# Side-chain replacements in a minibinder against an Lrp-family regulator

The surface covered by this binder consisted of a helix, a neighbouring strand and the loop between them. The helix offered hydrophobic and acidic side chains, while the strand offered backbone groups for hydrogen bonding. They belonged to an Lrp-family DNA-binding transcriptional regulator from Actinomycetes.

Target sequence: MDDVDSAIVRQLQLDARQSNRDIAAKVGIAPSTCLERIRLLRARGVILGYHAEIAPAALNRGVQAIVSAKVRPLSRRVIDSFQAGLATLPEVESIYVTAGDDDFLIHVSVQSIDHLHAFLVDRLAVRQEIVTFRSNIIYRHLRDPVLEPLPAP

Starting minibinder, 65 residues: MTLYFDREGALMLFRALRALGLPTNNVEIIPEAERPDAPFAFRLPEEASPYRRRILREVERRRRQ

Predicted structure:
Amino acid sequence: MDDVDSAIVRQLQLDARQSNRDIAAKVGIAPSTCLERIRLLRARGVILGYHAEIAPAALNRGVQAIVSAKVRPLSRRVIDSFQAGLATLPEVESIYVTAGDDDFLIHVSVQSIDHLHAFLVDRLAVRQEIVTFRSNIIYRHLRDPVLEPLPAP
Amino acid sequence: MTLYFDREGALMLFRALRALGLPTNNVEIIPEAERPDAPFAFRLPEEASPYRRRILREVERRRRQ
């Protein structure tokens, strides 16, 4: 990714609702150049998509937790099946398949602490693949909306 | 400390911990196929061990409601 593409990506991370003309002006390029670069960034899979960021409380998801789980047998088939099952659950916001002591870190968002604990018992603990799991309530989440490219290794 | 419950007891355990001001974080849940009447093992942090009797009493109180 060259310096022009990096500058465009930075502007999109700040506010993806900016007009093409506004991005082009801030980057210092012609609007037609900016439009072409964005098309190429999308076609190459650099820009994955555009999404609104919604306050969790507005969606009745004000209680959030990370669930750490171990599953067995630890095979590609079991991992894929467990992941697919998790993806069907409305409380599951994101899934990380990890190496180390746990096999999955699962970000859940729910209405209340009672909802969290019911979800753990009713949706997770009943799964035959699970060896063990535990949860940690998220009290604070800080996210940097703009990520700069790191130097190439 | 490890406690064993069925589904209803599991939900009452979490409510009991909250009522006693004890953490519900880092409570490890282990399905136990070999205990069909209490198929969930709960491994609580060591900080909860002095409260074992109070926890069990609170769970029992809530189940009777």

The binder's first helix lay against the target helix, and its second strand ran alongside target Thr132 and Phe133. Below, every residue numbered above 100 is the target's, and the rest are the binder's.

A script made each design from the best one so far, called the parent sequence. All structures and binding outcomes were computed rather than measured.

## Ile30 to Trp

Replacing Ile30 with Trp made the binder's predicted hold on the target much tighter. In the second strand, Ile30 had only grazed target Val131 and Thr132. The larger ring also reached Ala125 and Ile130, though just as lightly.

Elsewhere, binder Pro31 gained contact with target Gln128, and Phe40 with Val126, while Arg7 lost its contact with Val121 and Glu28 let go of Thr132. The benefit may therefore have come from a resettling of the interface more than from the ring's own contacts. Trp30 was carried forward.

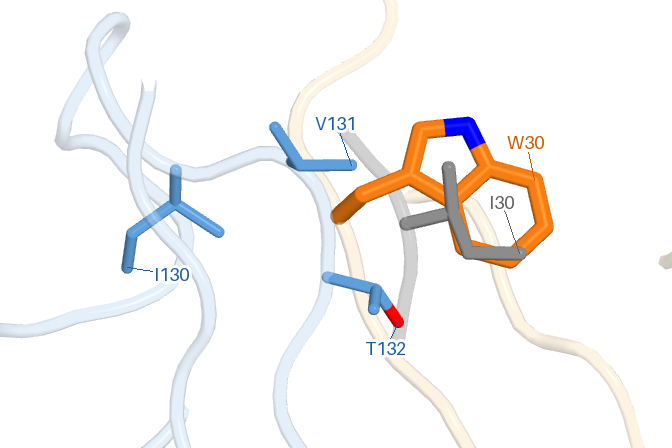
Ile30 to Trp, with the old side chain gray, the new one orange, and target Ile130, Val131 and Thr132 blue. The close-ups each come from a single predicted structure, whose polar contacts are dashed; some don't hold up in repeat predictions, and the text doesn't count them.

## Arg7 to Pro

Predicted binding after Arg7 to Pro was sharply reduced. In the first helix, Arg7 had formed a salt bridge with target Asp122; with proline, the binder could not be placed reliably. Proline removes the charge and lacks the backbone NH that helices use for hydrogen bonding, and either could have mattered.

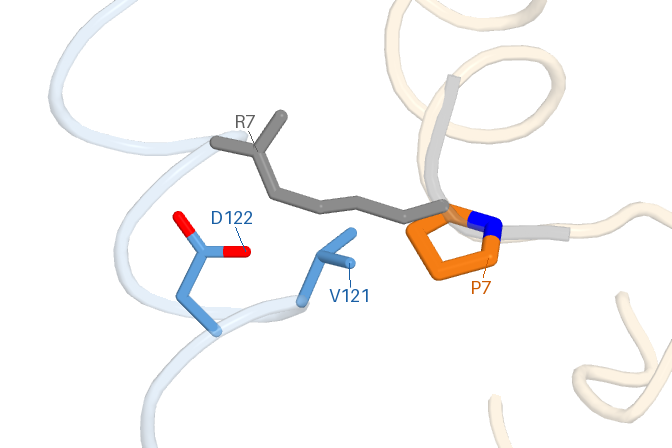
Arg7 to Pro beside target Val121 and Asp122.

## Leu11 to Ile

Under Leu11 to Ile, interaction with the target was expected to be essentially unaffected. Leucine, in the first helix, had rested against target Ala118 and Val121, whereas isoleucine kept only Ala118. A similarly sized hydrophobic group apparently sufficed, but the parent sequence retained Leu11.

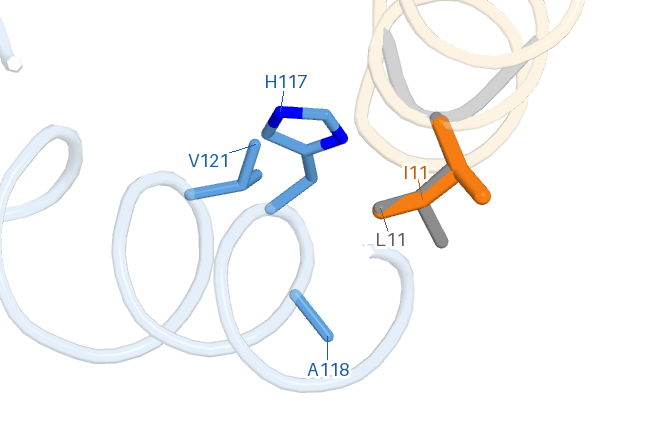
Leu11 to Ile with target His117, Ala118 and Val121.

## Ile29 to Phe

With Ile29 to Phe in place, modelled binding was far weaker than for the parent sequence. Ile29, in the second strand, had made backbone hydrogen bonds to target Thr132 and Phe133 and leaned against Phe133. Phenylalanine kept the Phe133 interactions and added Leu120, Val121 and Ala125, but the Thr132 bond disappeared, as did binder Pro31's contact with Gln128. The bulkier ring may have shifted the strand: touching more residues need not mean fitting better.

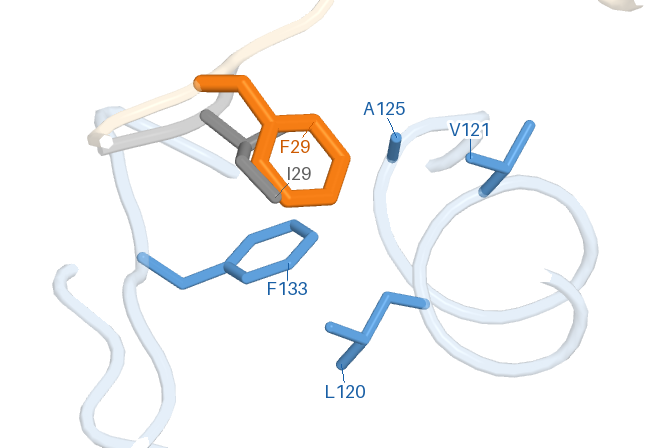
Ile29 to Phe among target Leu120, Val121, Ala125 and Phe133.

## Ile29 to Asn

The Ile29 to Asn design looked, in prediction, like a much worse binder than the parent sequence. No dependable bound arrangement emerged. A polar amide probably made a poor substitute for the hydrocarbon against target Phe133, and Ile29 stayed.

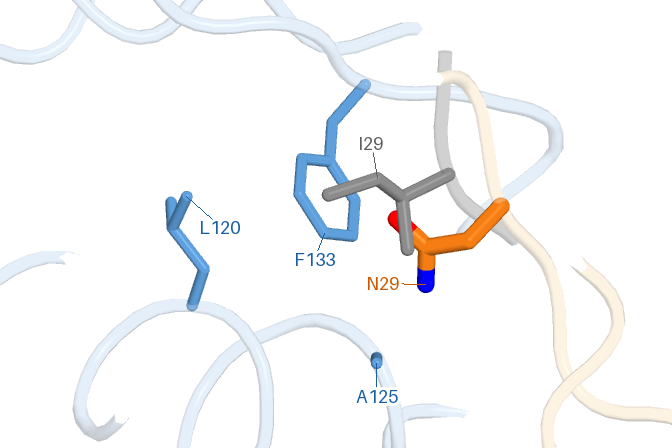
Ile29 to Asn near target Leu120, Ala125 and Phe133.

## Arg18 to Glu

Changing Arg18 to Glu loosened the computed hold. From the first helix, arginine had lain against target Ile113 and paired with Asp114. Glutamate merely brushed Ile113 and His117, and binder Thr24 lost its contact with His117. Giving up both the salt bridge and the packing plausibly explained the decline.

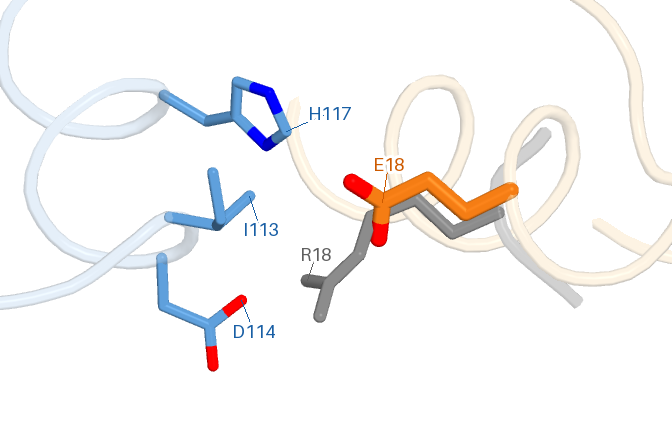
Arg18 to Glu with target Ile113, Asp114 and His117.

## Arg7 to Val and Phe14 to Tyr

After Arg7 to Val and Phe14 to Tyr, predicted binding fell steeply, and the binder's position became uncertain. Valine could not reproduce the salt bridge to target Asp122, while tyrosine added a hydroxyl to a ring that had sat against His117 and Val121. Both helix replacements came together, so neither could be blamed alone.

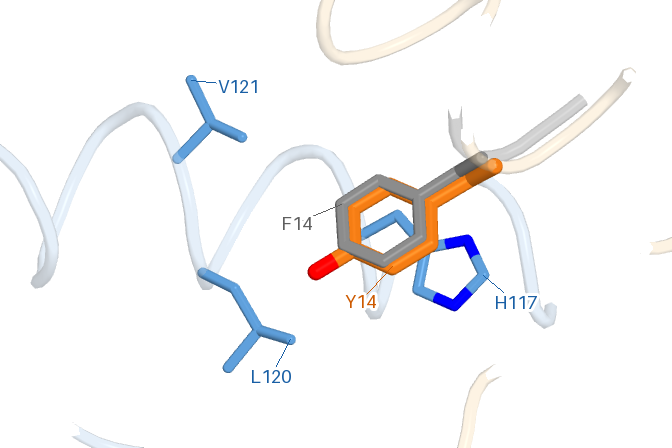
Phe14 to Tyr near target His117, Leu120 and Val121.

## Leu11 to Lys

Leu11 to Lys was predicted to disfavour the interaction. Lysine preserved the contacts with target Ala118 and Val121 and added a salt bridge to Asp122, so the contacts did not explain the result. One possibility is that partly burying a charge cost more than the new pairing returned.

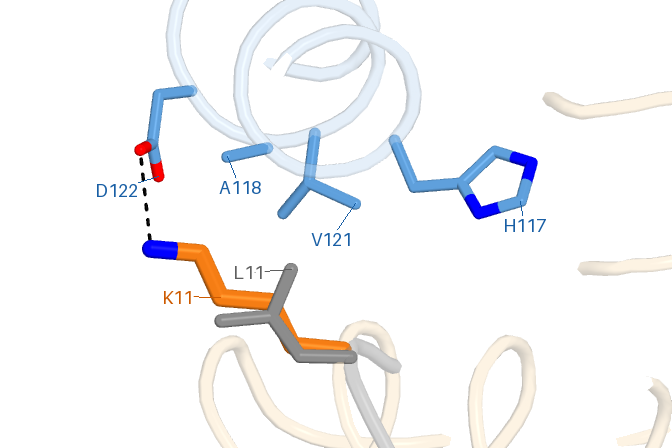
Leu11 to Lys with target His117, Ala118, Val121 and Asp122.

## Ala10 to Gly and Leu11 to Thr

With Ala10 to Gly and Leu11 to Thr, computed binding was much weaker than for the parent sequence. Both original residues had touched target Val121, and the new design gave no trustworthy complex. Glycine and threonine offer less hydrophobic surface and suit helices less well, though their separate effects remained unknown.

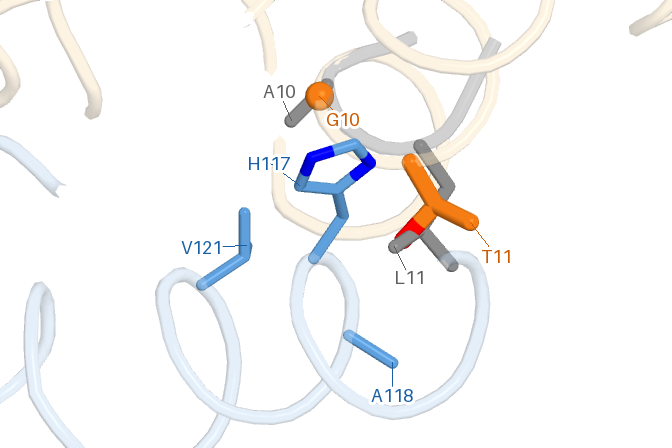
Ala10 to Gly and Leu11 to Thr beside target His117, Ala118 and Val121.

## Ile29 to Phe and Trp30 to Asp

The design combining Ile29 to Phe with Trp30 to Asp was modelled as a far poorer binder than the parent sequence. Its placement was too uncertain to read contacts from. Phe29 had already fared badly alone, so this said little about exchanging the neighbouring ring for a small acid.

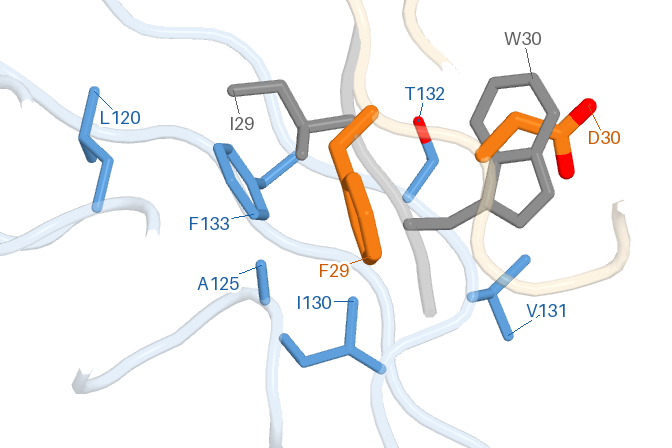
Ile29 to Phe and Trp30 to Asp with target Leu120, Ala125 and Ile130 through Phe133.

## Pro31 to Ile

Replacing Pro31 with Ile gave a looser predicted grip. Proline, in the second strand, had nestled against Gln128 and Ile130 in the target loop; isoleucine met Ala125 in the helix instead. Proline's compact, rigid ring may have suited the loop better.

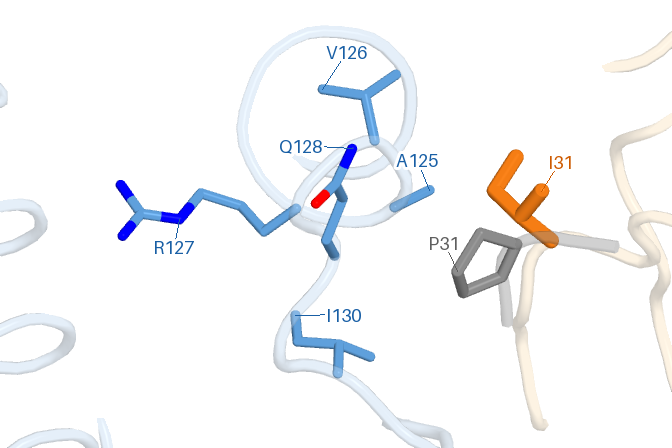
Pro31 to Ile near target Ala125 through Gln128 and Ile130.

## Arg15 to Ala

Expected binding after Arg15 to Ala was reduced. Arginine had reached from the first helix to form a salt bridge with target Asp114, whereas alanine made no lasting contact. Binder Pro31 also lost Gln128. The charge pair seemed useful even with Arg18 available to the same aspartate.

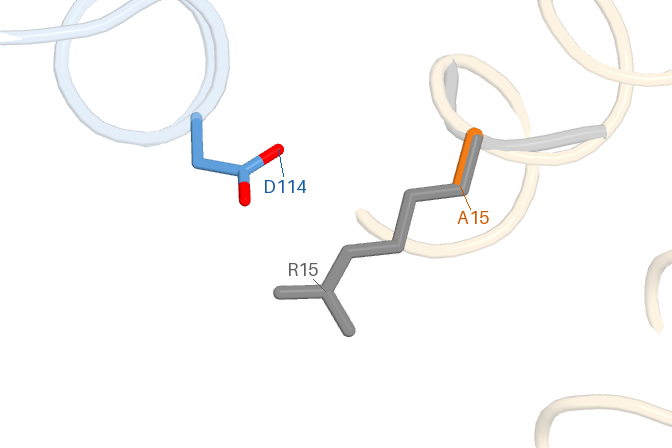
Arg15 to Ala with target Asp114.

## Arg15 to Leu and Ile29 to Phe

Under Arg15 to Leu and Ile29 to Phe, the modelled interaction was strongly disfavoured, with no convincing binding position. Leucine could not pair with target Asp114, but Phe29 alone had produced a large drop, leaving leucine's share unclear.

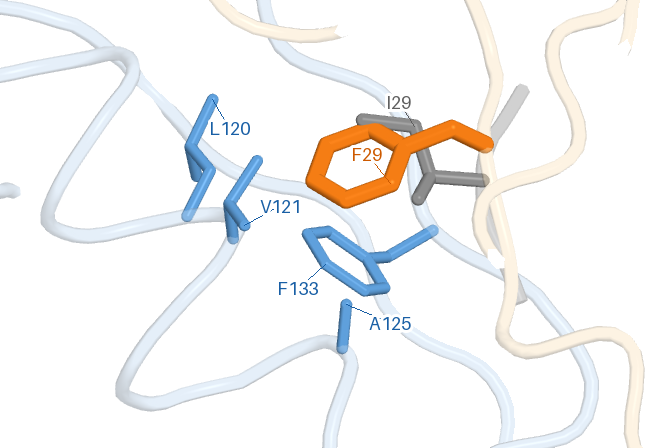
Ile29 to Phe beside target Leu120, Val121, Ala125 and Phe133.

## Asn26 to Glu

With Asn26 to Glu, predicted binding was about the same as for the parent sequence. This loop position kept its backbone hydrogen bond with target Ser135 and its hydrogen bond to Asn136. Glutamate added packing against Asn136 and a salt bridge to Arg134, perhaps to little effect because water competes for surface charges. Asn26 was retained.

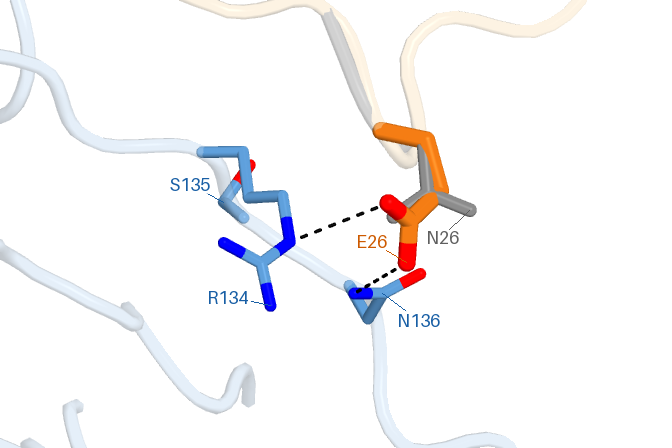
Asn26 to Glu alongside target Arg134, Ser135 and Asn136.

## Arg15 to Lys and Val27 to Ile

The design with Arg15 to Lys and Val27 to Ile looked like a better binder than the parent sequence in the predictions. Lysine maintained the salt bridge to target Asp114, and isoleucine, like valine, only skimmed Phe133, Arg134 and Ser135 from its loop. Neighbouring binder Asn26 gained a hydrogen bond to Arg134, suggesting a small loop adjustment. Neither replacement was tested alone, and both were carried forward.

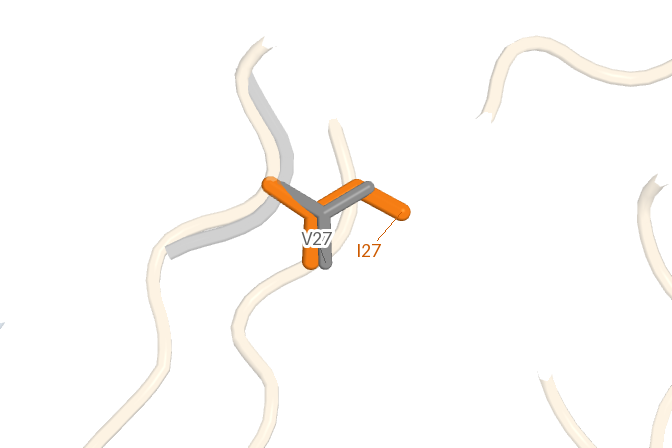
Val27 to Ile, with no target residue near enough to be drawn.

## Arg18 to Asn

Changing Arg18 to Asn weakened the predicted hold. The shorter, neutral side chain kept neither the packing against target Ile113 nor the salt bridge to Asp114. Together with the glutamate result, this suggested a need for reach and positive charge, and Arg18 stayed.

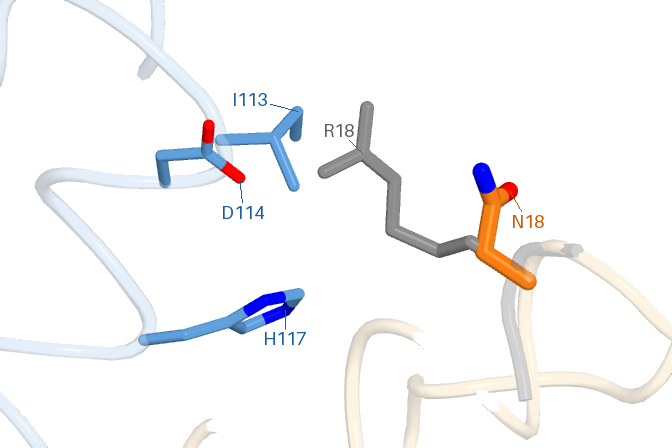
Arg18 to Asn near target Ile113, Asp114 and His117.

## The resulting binder

The best design combined Ile30 to Trp, Arg15 to Lys and Val27 to Ile. Its interface was modelled with confidence, and its predicted binding was far better than at the start.

Final sequence: MTLYFDREGALMLFKALRALGLPTNNIEIWPEAERPDAPFAFRLPEEASPYRRRILREVERRRRQ

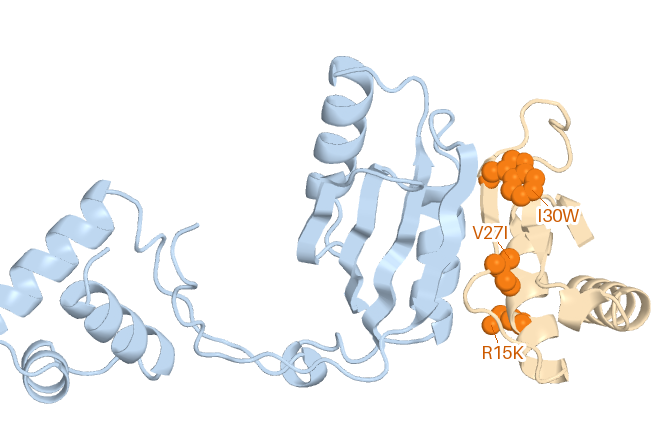
The final complex, with the target pale blue, the binder pale orange and the side chains that differ from the start as orange spheres.

## What this target wants

Along the target helix, the predictions favoured a hydrophobic centre flanked by positive charges. Binder Ala10, Leu11 and Phe14 gathered around target Val121, with isoleucine tolerated at position 11. Arg7 paired with target Asp122, while Arg18 and either lysine or arginine at 15 paired with Asp114.

Along the target strand and loop, they favoured backbone hydrogen bonds from binder positions 26 and 29, with asparagine or glutamate at 26, isoleucine at 29, tryptophan at 30 and proline at 31. Ile27 was supported only in company with Lys15.

The predictions argued against proline at 7, lysine at 11, isoleucine at 31, losing the positive charge at 15 or 18, and either an aromatic ring or a polar amide at 29.